# Tuning an antibody against a PqqD family protein

The starting design is an antibody Fv that lays its long CDR-H3 loop along a strand of its target, a PqqD family protein from Knoellia sinensis. All structures and outcomes here are computed predictions, with no experimental testing behind them.

Target: MMFRVPDSVAYDVIEADSDHGIGSQAGAAETVYLLSLPDGVPLVLSGMGAILWLLAAEGVTDVASAVASATGESVGSIEPLIRDYLESLVADGLLEHRPV

Starting design: VH: QVQLVQSGAEVKKPGASVKLSCKASGFTFTNSIISWVRQAPGQGLEWMGEIYVDDGNTNYAQKFQGRVTITADTSTSTAYMELSSLRSEDTAVYYCARADIKPSFPGFFMYIPGFDSWGQGTLVTVSS VL: DIQMTQSPSSLSASVGDKVTITCHASQGIMKALAWYQQKPGKAPKPLIYAASRLQSGVPSRFSGGGSGADYTLTISSLQPEDFATYYCQQGYDPPFTFGQGTKVEIK

The predicted pose of the binder on its target:
């Protein structure tokens, strides 16, 4: 299933300050800031939630398979959680389904 | 109801450390980001850092890097802030404050910016 | 770091007056703006989140607005319990900085 960012959603990818953060690790930790225009509330995604939104926003065909490949997790163990999360973002208007 | 109850006032000498506590009740502690904010006498509010209670990740303001450590104990629903190498300019009221993470899956952090609950504050006095 | 500048630093007003406080961010913050009320010796009280949304239990005489870098807090008819110091805070990019405060005093 493919997704895209609705035209009404503004976003920014905000990198934690890796030069200065004690809790930061090597490489950038990404935070995604979302705002549905014109009257939505700002919403912050971080951790795995930010990564999943970014993969979906890029139009990755199968987000669960991409994550399974990258992490070594089985697709079956993570797919239901990822699907439920991404569908919750669709319900909130932060993603929309894209015809395949 | 959401509550954050902080430990009592502290008096410290320069060079010492202080560790403050912030006990949470009325919400799922792991569904929160706990920040520490201080206010020197007659001054404004200053954000020091935060902890994502679910996974223990922390972010600190650069000004406090190397001196501040924020932790959380999920078994007691308590956040802690330790500030080391105290100076007289660290005299302030220290607050803990909560940002609510929307109920979701572990490691999937989604929240609205801002604090919806504050502790009562803890006065730390640093003097010779 | 994002600098937050409130205006005015203080004001005197009477009960029933309309009060407007402004908050300017040194860059756009995508409505990640909160307002707090603080009385002497007390913790800050949340008033507004997301620039314009009232926290639970906050009277409807309080309202917030703005976008980009410029935001306002309005009290439509000042009440005796509203004399306090008000702070804005950006929640966009850490450190999550506050404005310097606006003290609202009785005239």
């Amino acid at each position: 299933m493919m997704f895209r960012v609705p035209d009404s959603v503004a976003y920014d990818v905000i990198e934690a300050d890796s030069d200065h953060g004690i809790g930061s690790q090597a490489g950038a930790a990404e935070t995604v800031y979302l705002l549905s225009l014109p009257d939505g509330v700002p919403l912050v995604l971080s951790g795995m939630g930010a990564i999943l939104w970014l993969l979906a926003a890029e139009g990755v065909t199968d987000v669960a398979s991409a994550v399974a490949s990258a992490t070594g997790e089985s697709v079956g163990s993570i797919e239901p959680l990822i699907r439920d999360y991404l569908e919750s973002l669709v319900a909130d208007g932060l993603l929309e389904h894209r015809p395949v | 109801q959401v509550q954050l109850v902080q430990s009592g006032a502290e008096v410290k000498k320069p060079g010492a450390s202080v560790k403050l506590s912030c006990k949470a009740s009325g919400f799922t502690f792991t569904n929160s980001i706990i920040s520490w904010v201080r206010q020197a006498p007659g001054q404004g509010l200053e954000w020091m850092g935060e902890i994502y209670v679910d996974d223990g990740n922390t972010n600190y303001a650069q000004k406090f890097q190397g001196r501040v450590t924020i932790t959380a104990d999920t078994s007691t629903s308590t956040a802690y802030m330790e500030l080391s190498s105290l100076r007289s300019e660290d005299t302030a009221v220290y607050y803990c404050a909560r940002a609510d993470i929307k109920p979701s899956f572990p490691g999937f952090f989604m929240y609205i910016p801002g604090f919806d609950s504050w502790g009562q504050g803890t006065l730390v006095t640093v003097s010779s | 770091d994002i600098q937050m500048t409130q205006s005015p630093s203080s004001l005197s007003a009477s009960v029933g007056d309309k009060v407007t406080i402004t908050c300017h961010a040194s860059q756009g913050i995508m409505k990640a703006l909160a307002w707090y009320q603080q009385k002497p010796g007390k913790a800050p009280k949340p008033l507004i989140y997301a620039a314009s949304r009232l926290q639970s239990g906050v009277p409807s005489r309080f309202s917030g607005g703005g976008s980009g870098a410029d935001y306002t807090l309005t009290i439509s008819s000042l009440q005796p319990e509203d004399f306090a110091t008000y702070y804005c805070q950006q929640g966009y990019d850490p450190p999550f900085t506050f404005g310097q405060g606006t003290k609202v005093e009785i005239k």

Numbering runs sequentially along each chain. Heavy-chain Phe109 and Tyr111 form backbone hydrogen bonds with target Ser46 and Val44, while heavy-chain Phe105 and Phe108 rest against the neighboring helices. Light-chain Tyr92 hydrogen-bonds to target Asp12 and lies against Ile14 and Tyr33.

## Heavy-chain Y52S and K102S

What happens when two large side chains become serine? The modelled interface improves, and this variant becomes the current lead. Heavy-chain Tyr52 only grazes target Ser46, and neither Lys102 nor the serines make steady contact. The benefit may be indirect: heavy-chain Phe108 gains a backbone hydrogen bond with target Gly49, and heavy-chain Met110 reaches target Tyr85.

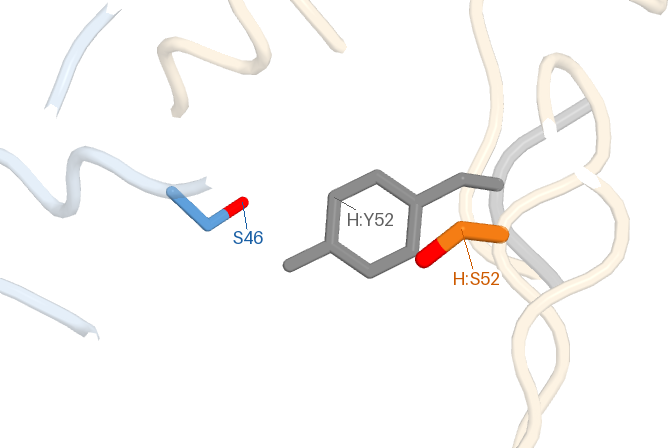
Heavy-chain Y52S near target Ser46, with the old side chain gray, the new one orange and the target blue. In every panel, a dashed line is a polar contact in that particular model; a bond that most other predictions lack is treated as absent in the text.

## Light-chain A50P and Y92K

How do proline and lysine fare in the light chain? The variant is a far poorer predicted binder and is dropped. In the current lead, light-chain Ala50 meets target Val41 and Pro42, and light-chain Tyr92 covers target Asp12, Ile14 and Tyr33. Lysine could pair with aspartate but lacks a flat packing surface, while proline constrains the backbone. Either could be responsible.

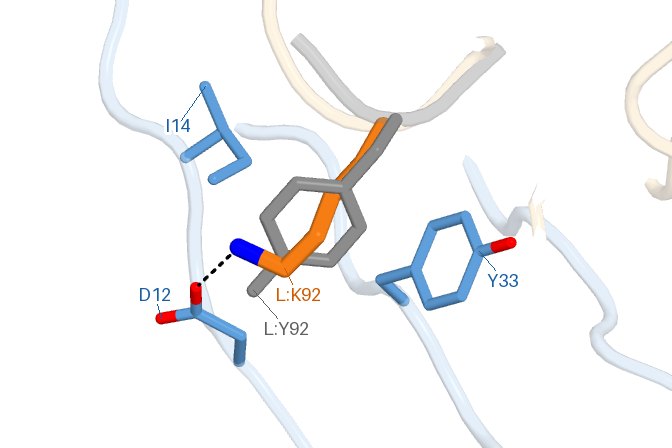
Light-chain Y92K beside target Asp12, Ile14 and Tyr33.

## Heavy-chain F109Y and Y111W

What if the strand-pairing aromatics grow? The pair is predicted to be deleterious, so the current lead stays. The original residues hold target Ser46 and Val44 through backbone bonds and packing, whereas the variant cannot be placed reliably. Tryptophan's bulk may disturb that pairing.

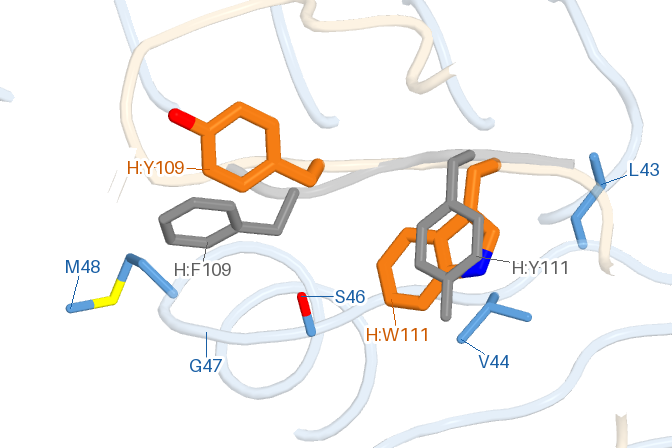
Heavy-chain F109Y and Y111W along target Leu43, Val44 and Ser46.

## Heavy-chain T58S, M110V and I112N

What does this trio do? The modelled interface deteriorates sharply, and the mutations are discarded. Heavy-chain Thr58 hardly reaches the target, but Met110 contacts target Leu45 and Tyr85, and heavy-chain Ile112 contacts target Val41. A shorter valine and a polar asparagine probably suit this greasy surface poorly.

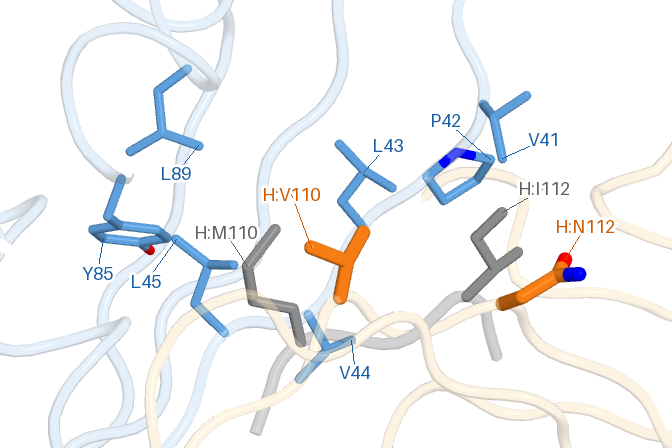
Heavy-chain M110V and I112N near target Val41, Leu45 and Tyr85.

## Heavy-chain N59T and F108L, light-chain G91Y

Suppose one chain loses a ring and the other gains one? The result is far inferior by the score and is set aside. Heavy-chain Phe108 nestles among target Met48, Gly49, Leu52, Leu81 and Tyr85, a space leucine may underfill. The other two positions make only glancing contact beforehand, though their mutations could also contribute.

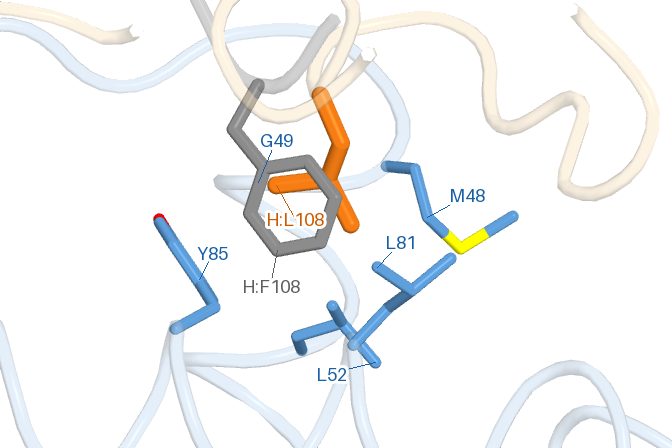
Heavy-chain F108L among target Met48, Gly49, Leu52, Leu81 and Tyr85.

## Heavy-chain F105K, light-chain F96Y

What comes of making two phenylalanines more polar? A poorer predicted binder, which is not kept. Heavy-chain Phe105 lies on target Asp84, Tyr85 and Ser88, while light-chain Phe96 brushes target Tyr33. Lysine might seem a match for Asp84, but no dependable pose emerges to support that pairing.

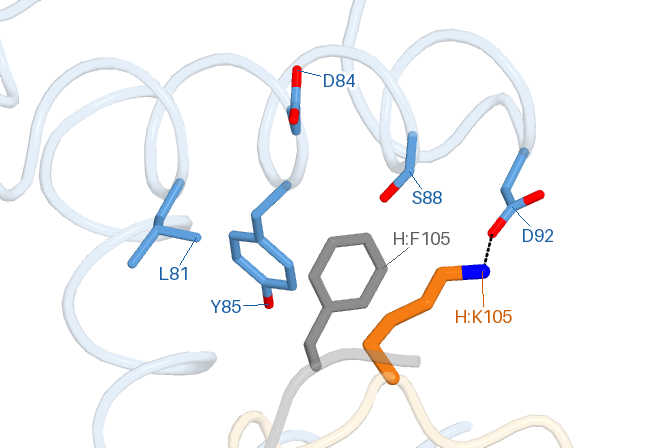
Heavy-chain F105K facing target Asp84, Tyr85 and Ser88.

## Heavy-chain F109L and Y111F, light-chain Y92I

How does trimming three aromatics play out? It is predicted to be strongly deleterious, and the current lead stands. The heavy-chain backbone bonds to target Ser46 and Val44 could survive in principle, but the surrounding packing would change. Isoleucine also lacks the hydroxyl that light-chain Tyr92 offers target Asp12.

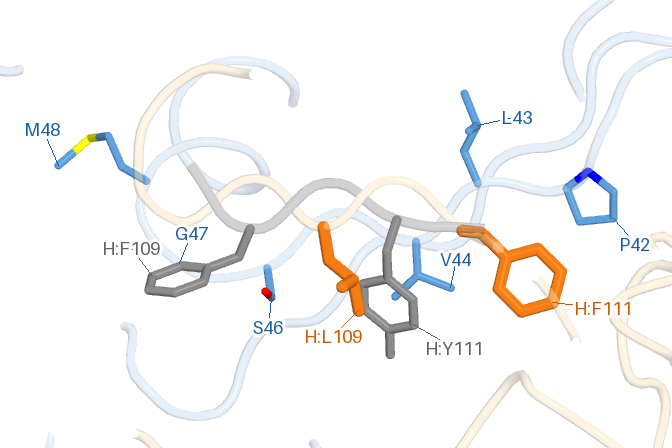
Heavy-chain F109L and Y111F near target Val44, Ser46 and Gly47.

## Heavy-chain F109Y, light-chain G91L

What about F109Y with a different partner? This variant is a better predicted binder and takes over as the current lead. Heavy-chain Tyr109 keeps the backbone bond to target Ser46, though with less packing, and light-chain Leu91 gains a hydrogen bond from its backbone to target Tyr33.

Elsewhere, heavy-chain Met110 trades target Tyr85 for Leu43, light-chain Lys31 reaches target Pro42, and heavy-chain Phe108 loses its bond to target Gly49. Since Tyr109 is tolerated here, Y111W looks the likelier cause of the earlier setback.

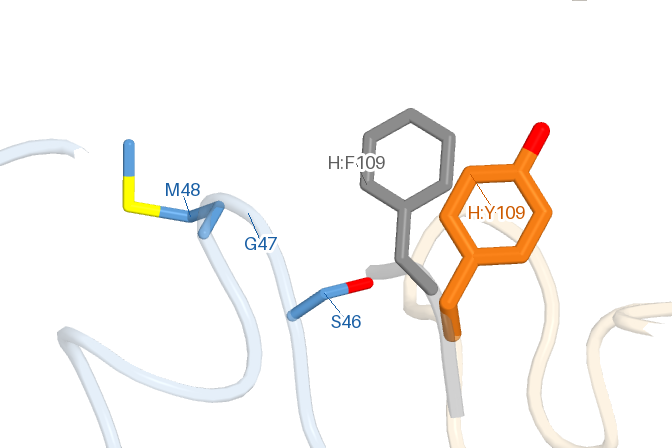
Heavy-chain F109Y beside target Ser46, Gly47 and Met48.

## Heavy-chain D100E and S102K

What follows from lengthening an acid and restoring a lysine? The modelled interface deteriorates greatly, and neither mutation is kept. Neither original residue touches the target steadily, so the contacts do not explain the loss.

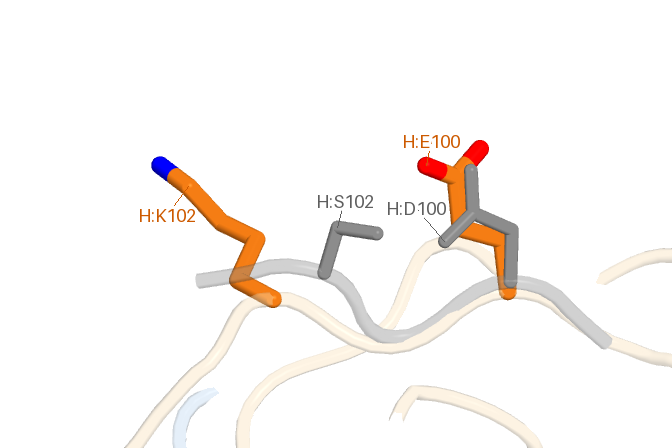
Heavy-chain D100E and S102K laid onto the current lead's pose, with no target residue close enough to draw.

## Heavy-chain A99T, D100E and S104T

And D100E alongside two threonines? The combination is predicted to be neutral, leaving the current lead in place. None of these positions makes steady contact before or after. Glutamate is tolerated here, which casts suspicion on Lys102 in the previous variant.

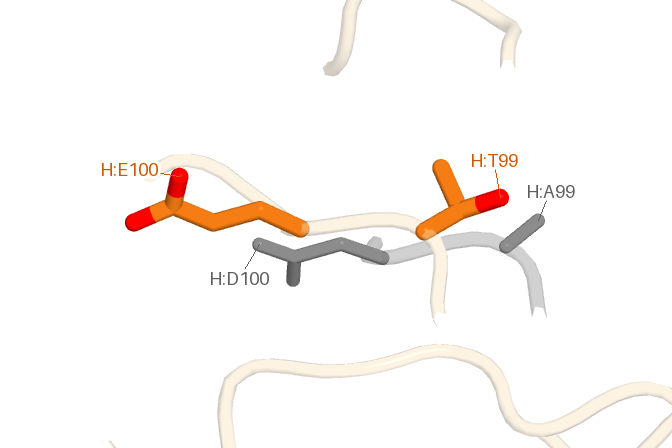
Heavy-chain A99T and D100E, with no target residue near enough to show.

## Heavy-chain Y111F, light-chain Y92R

How do these two tyrosine replacements compare with the current lead? They give a much poorer predicted binder and are dropped. Phenylalanine preserves the ring that meets target Val44, while arginine, despite complementing target Asp12, may fit poorly over Ile14 and Tyr33. Every replacement of light-chain Tyr92 so far accompanies a large loss, though always alongside other mutations.

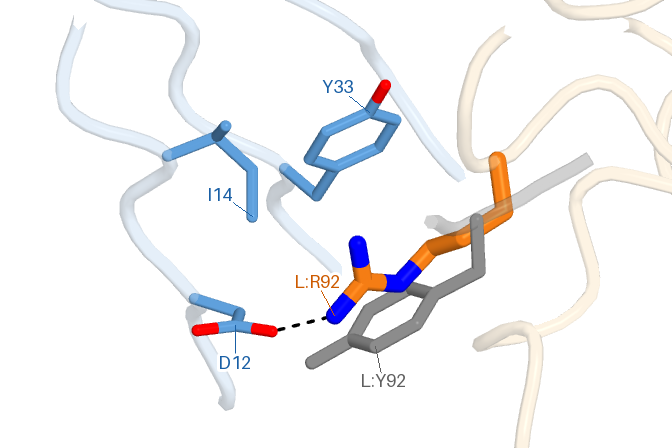
Light-chain Y92R near target Asp12, Ile14 and Tyr33.

## Heavy-chain P113I, light-chain K31D and L91F

What does a charge reversal with two larger hydrophobic residues bring? The variant is inferior by the score and goes no further. The pose shifts, and heavy-chain Ile113 loses proline's contacts with target Pro42 and Val44. Light-chain Asp31 retains target Leu35 but loses Pro42 and the hydrogen bond to the Pro38 backbone, which a carboxylate cannot donate. Light-chain Phe91 lacks the bond to target Tyr33. Heavy-chain Tyr109 takes over target Leu43 and Leu45 from heavy-chain Met110, apparently without compensating.

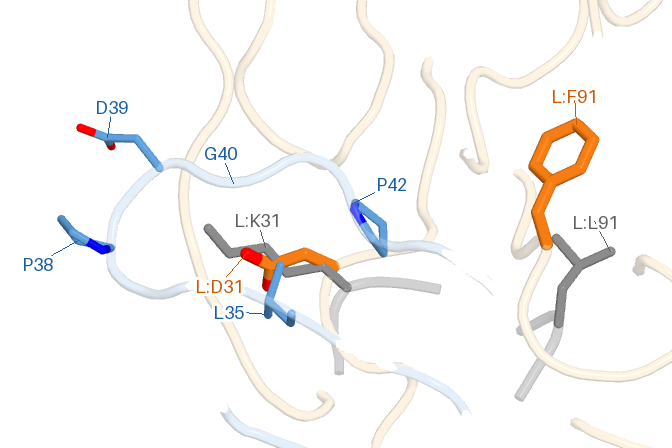
Light-chain K31D and L91F with target Leu35, Pro38 and Pro42.

## Heavy-chain Y109D and M110K, light-chain M30F

What is the effect of two charges and a new ring? Together they are predicted to be highly deleterious, so the current lead remains. Heavy-chain Met110 sits on target Leu43 and Leu45, where burying lysine is probably costly. Aspartate may also unsettle the pairing with target Ser46, and phenylalanine may crowd methionine's site by target Ala10, Tyr11, Tyr33 and Leu35.

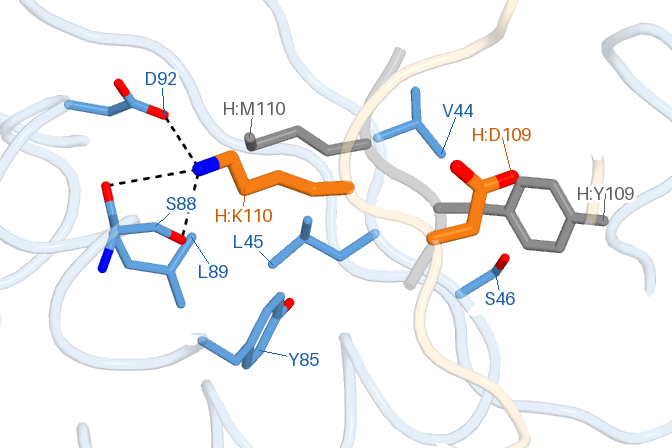
Heavy-chain Y109D and M110K near target Leu45, Ser46 and Tyr85.

## Heavy-chain S52Y, A99T and S104T

What if tyrosine returns along with the two threonines? The modelled interface improves, and all three mutations join the current lead. Heavy-chain Tyr52 hydrogen-bonds to target Ser46, which now also packs against heavy-chain Tyr109. The threonines make no steady contact, so the tyrosine's reach is a plausible explanation, although it is not tested alone.

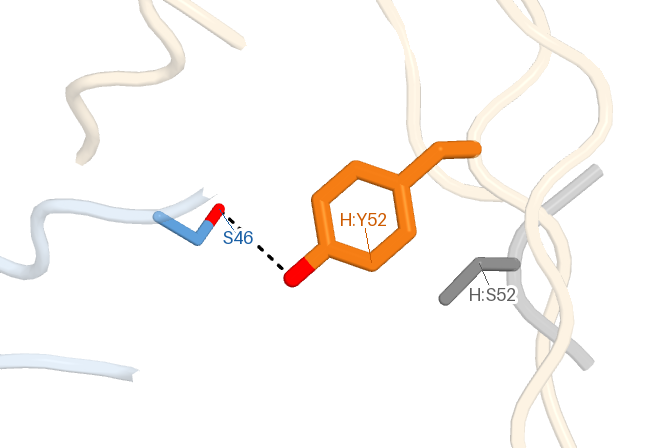
Heavy-chain S52Y next to target Ser46.

## Heavy-chain P103I and F105G, light-chain I29V

How does the design respond to a looser loop and a smaller light-chain residue? The set is predicted to be beneficial and is carried forward. Heavy-chain Gly105 gives up phenylalanine's contacts with target Leu81, Asp84, Tyr85 and Ser88, and the other mutated positions still make no steady contact.

In exchange, heavy-chain Pro106 replaces Phe108 against target Leu81, and heavy-chain Gly107 forms backbone hydrogen bonds with target Met48 and Gly49. Added flexibility may let the loop settle against the start of that helix.

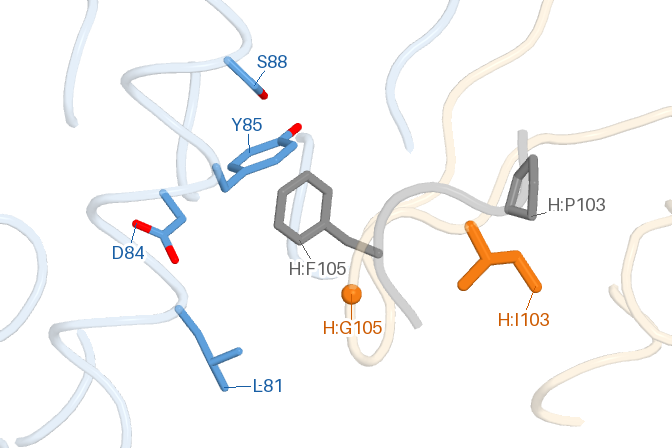
Heavy-chain P103I and F105G with target Leu81, Asp84, Tyr85 and Ser88.

## What this target wants from a binder

That last variant is the best overall, and a far better predicted binder than the start. It carries heavy-chain A99T, K102S, P103I, S104T, F105G and F109Y, plus light-chain I29V and G91L.

Final design: VH: QVQLVQSGAEVKKPGASVKLSCKASGFTFTNSIISWVRQAPGQGLEWMGEIYVDDGNTNYAQKFQGRVTITADTSTSTAYMELSSLRSEDTAVYYCARTDISITGPGFYMYIPGFDSWGQGTLVTVSS VL: DIQMTQSPSSLSASVGDKVTITCHASQGVMKALAWYQQKPGKAPKPLIYAASRLQSGVPSRFSGGGSGADYTLTISSLQPEDFATYYCQQLYDPPFTFGQGTKVEIK

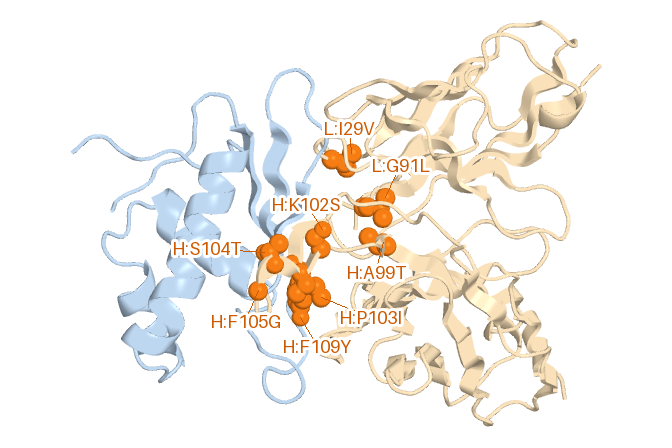
The final complex, with the target pale blue, the binder pale orange and side chains that differ from the start as orange spheres.

The predictions favor backbone pairing surrounded by hydrophobic packing. Heavy-chain Gly107, Tyr109 and Tyr111 bond along the target from Gly49 back to Val44. Around them, the favored pattern is an aromatic at heavy-chain 108 for the helices, nonpolar Met110, Ile112 and Pro113 for the target's Val41 to Leu45 stretch, and a heavy-chain Tyr52 that reaches target Ser46.

On the light chain, they favor Tyr92 for both ring packing and hydrogen bonding, Leu91 beside target Tyr33, and a donor such as Lys31 for the target's Pro38 backbone.

Because the mutations come in groups, single-position lessons remain inferences. Still, the predictions argue against polar or charged residues at heavy-chain 110 and 112, lysine at heavy-chain 102 or 105, and replacing heavy-chain Phe108, Tyr111 or light-chain Tyr92.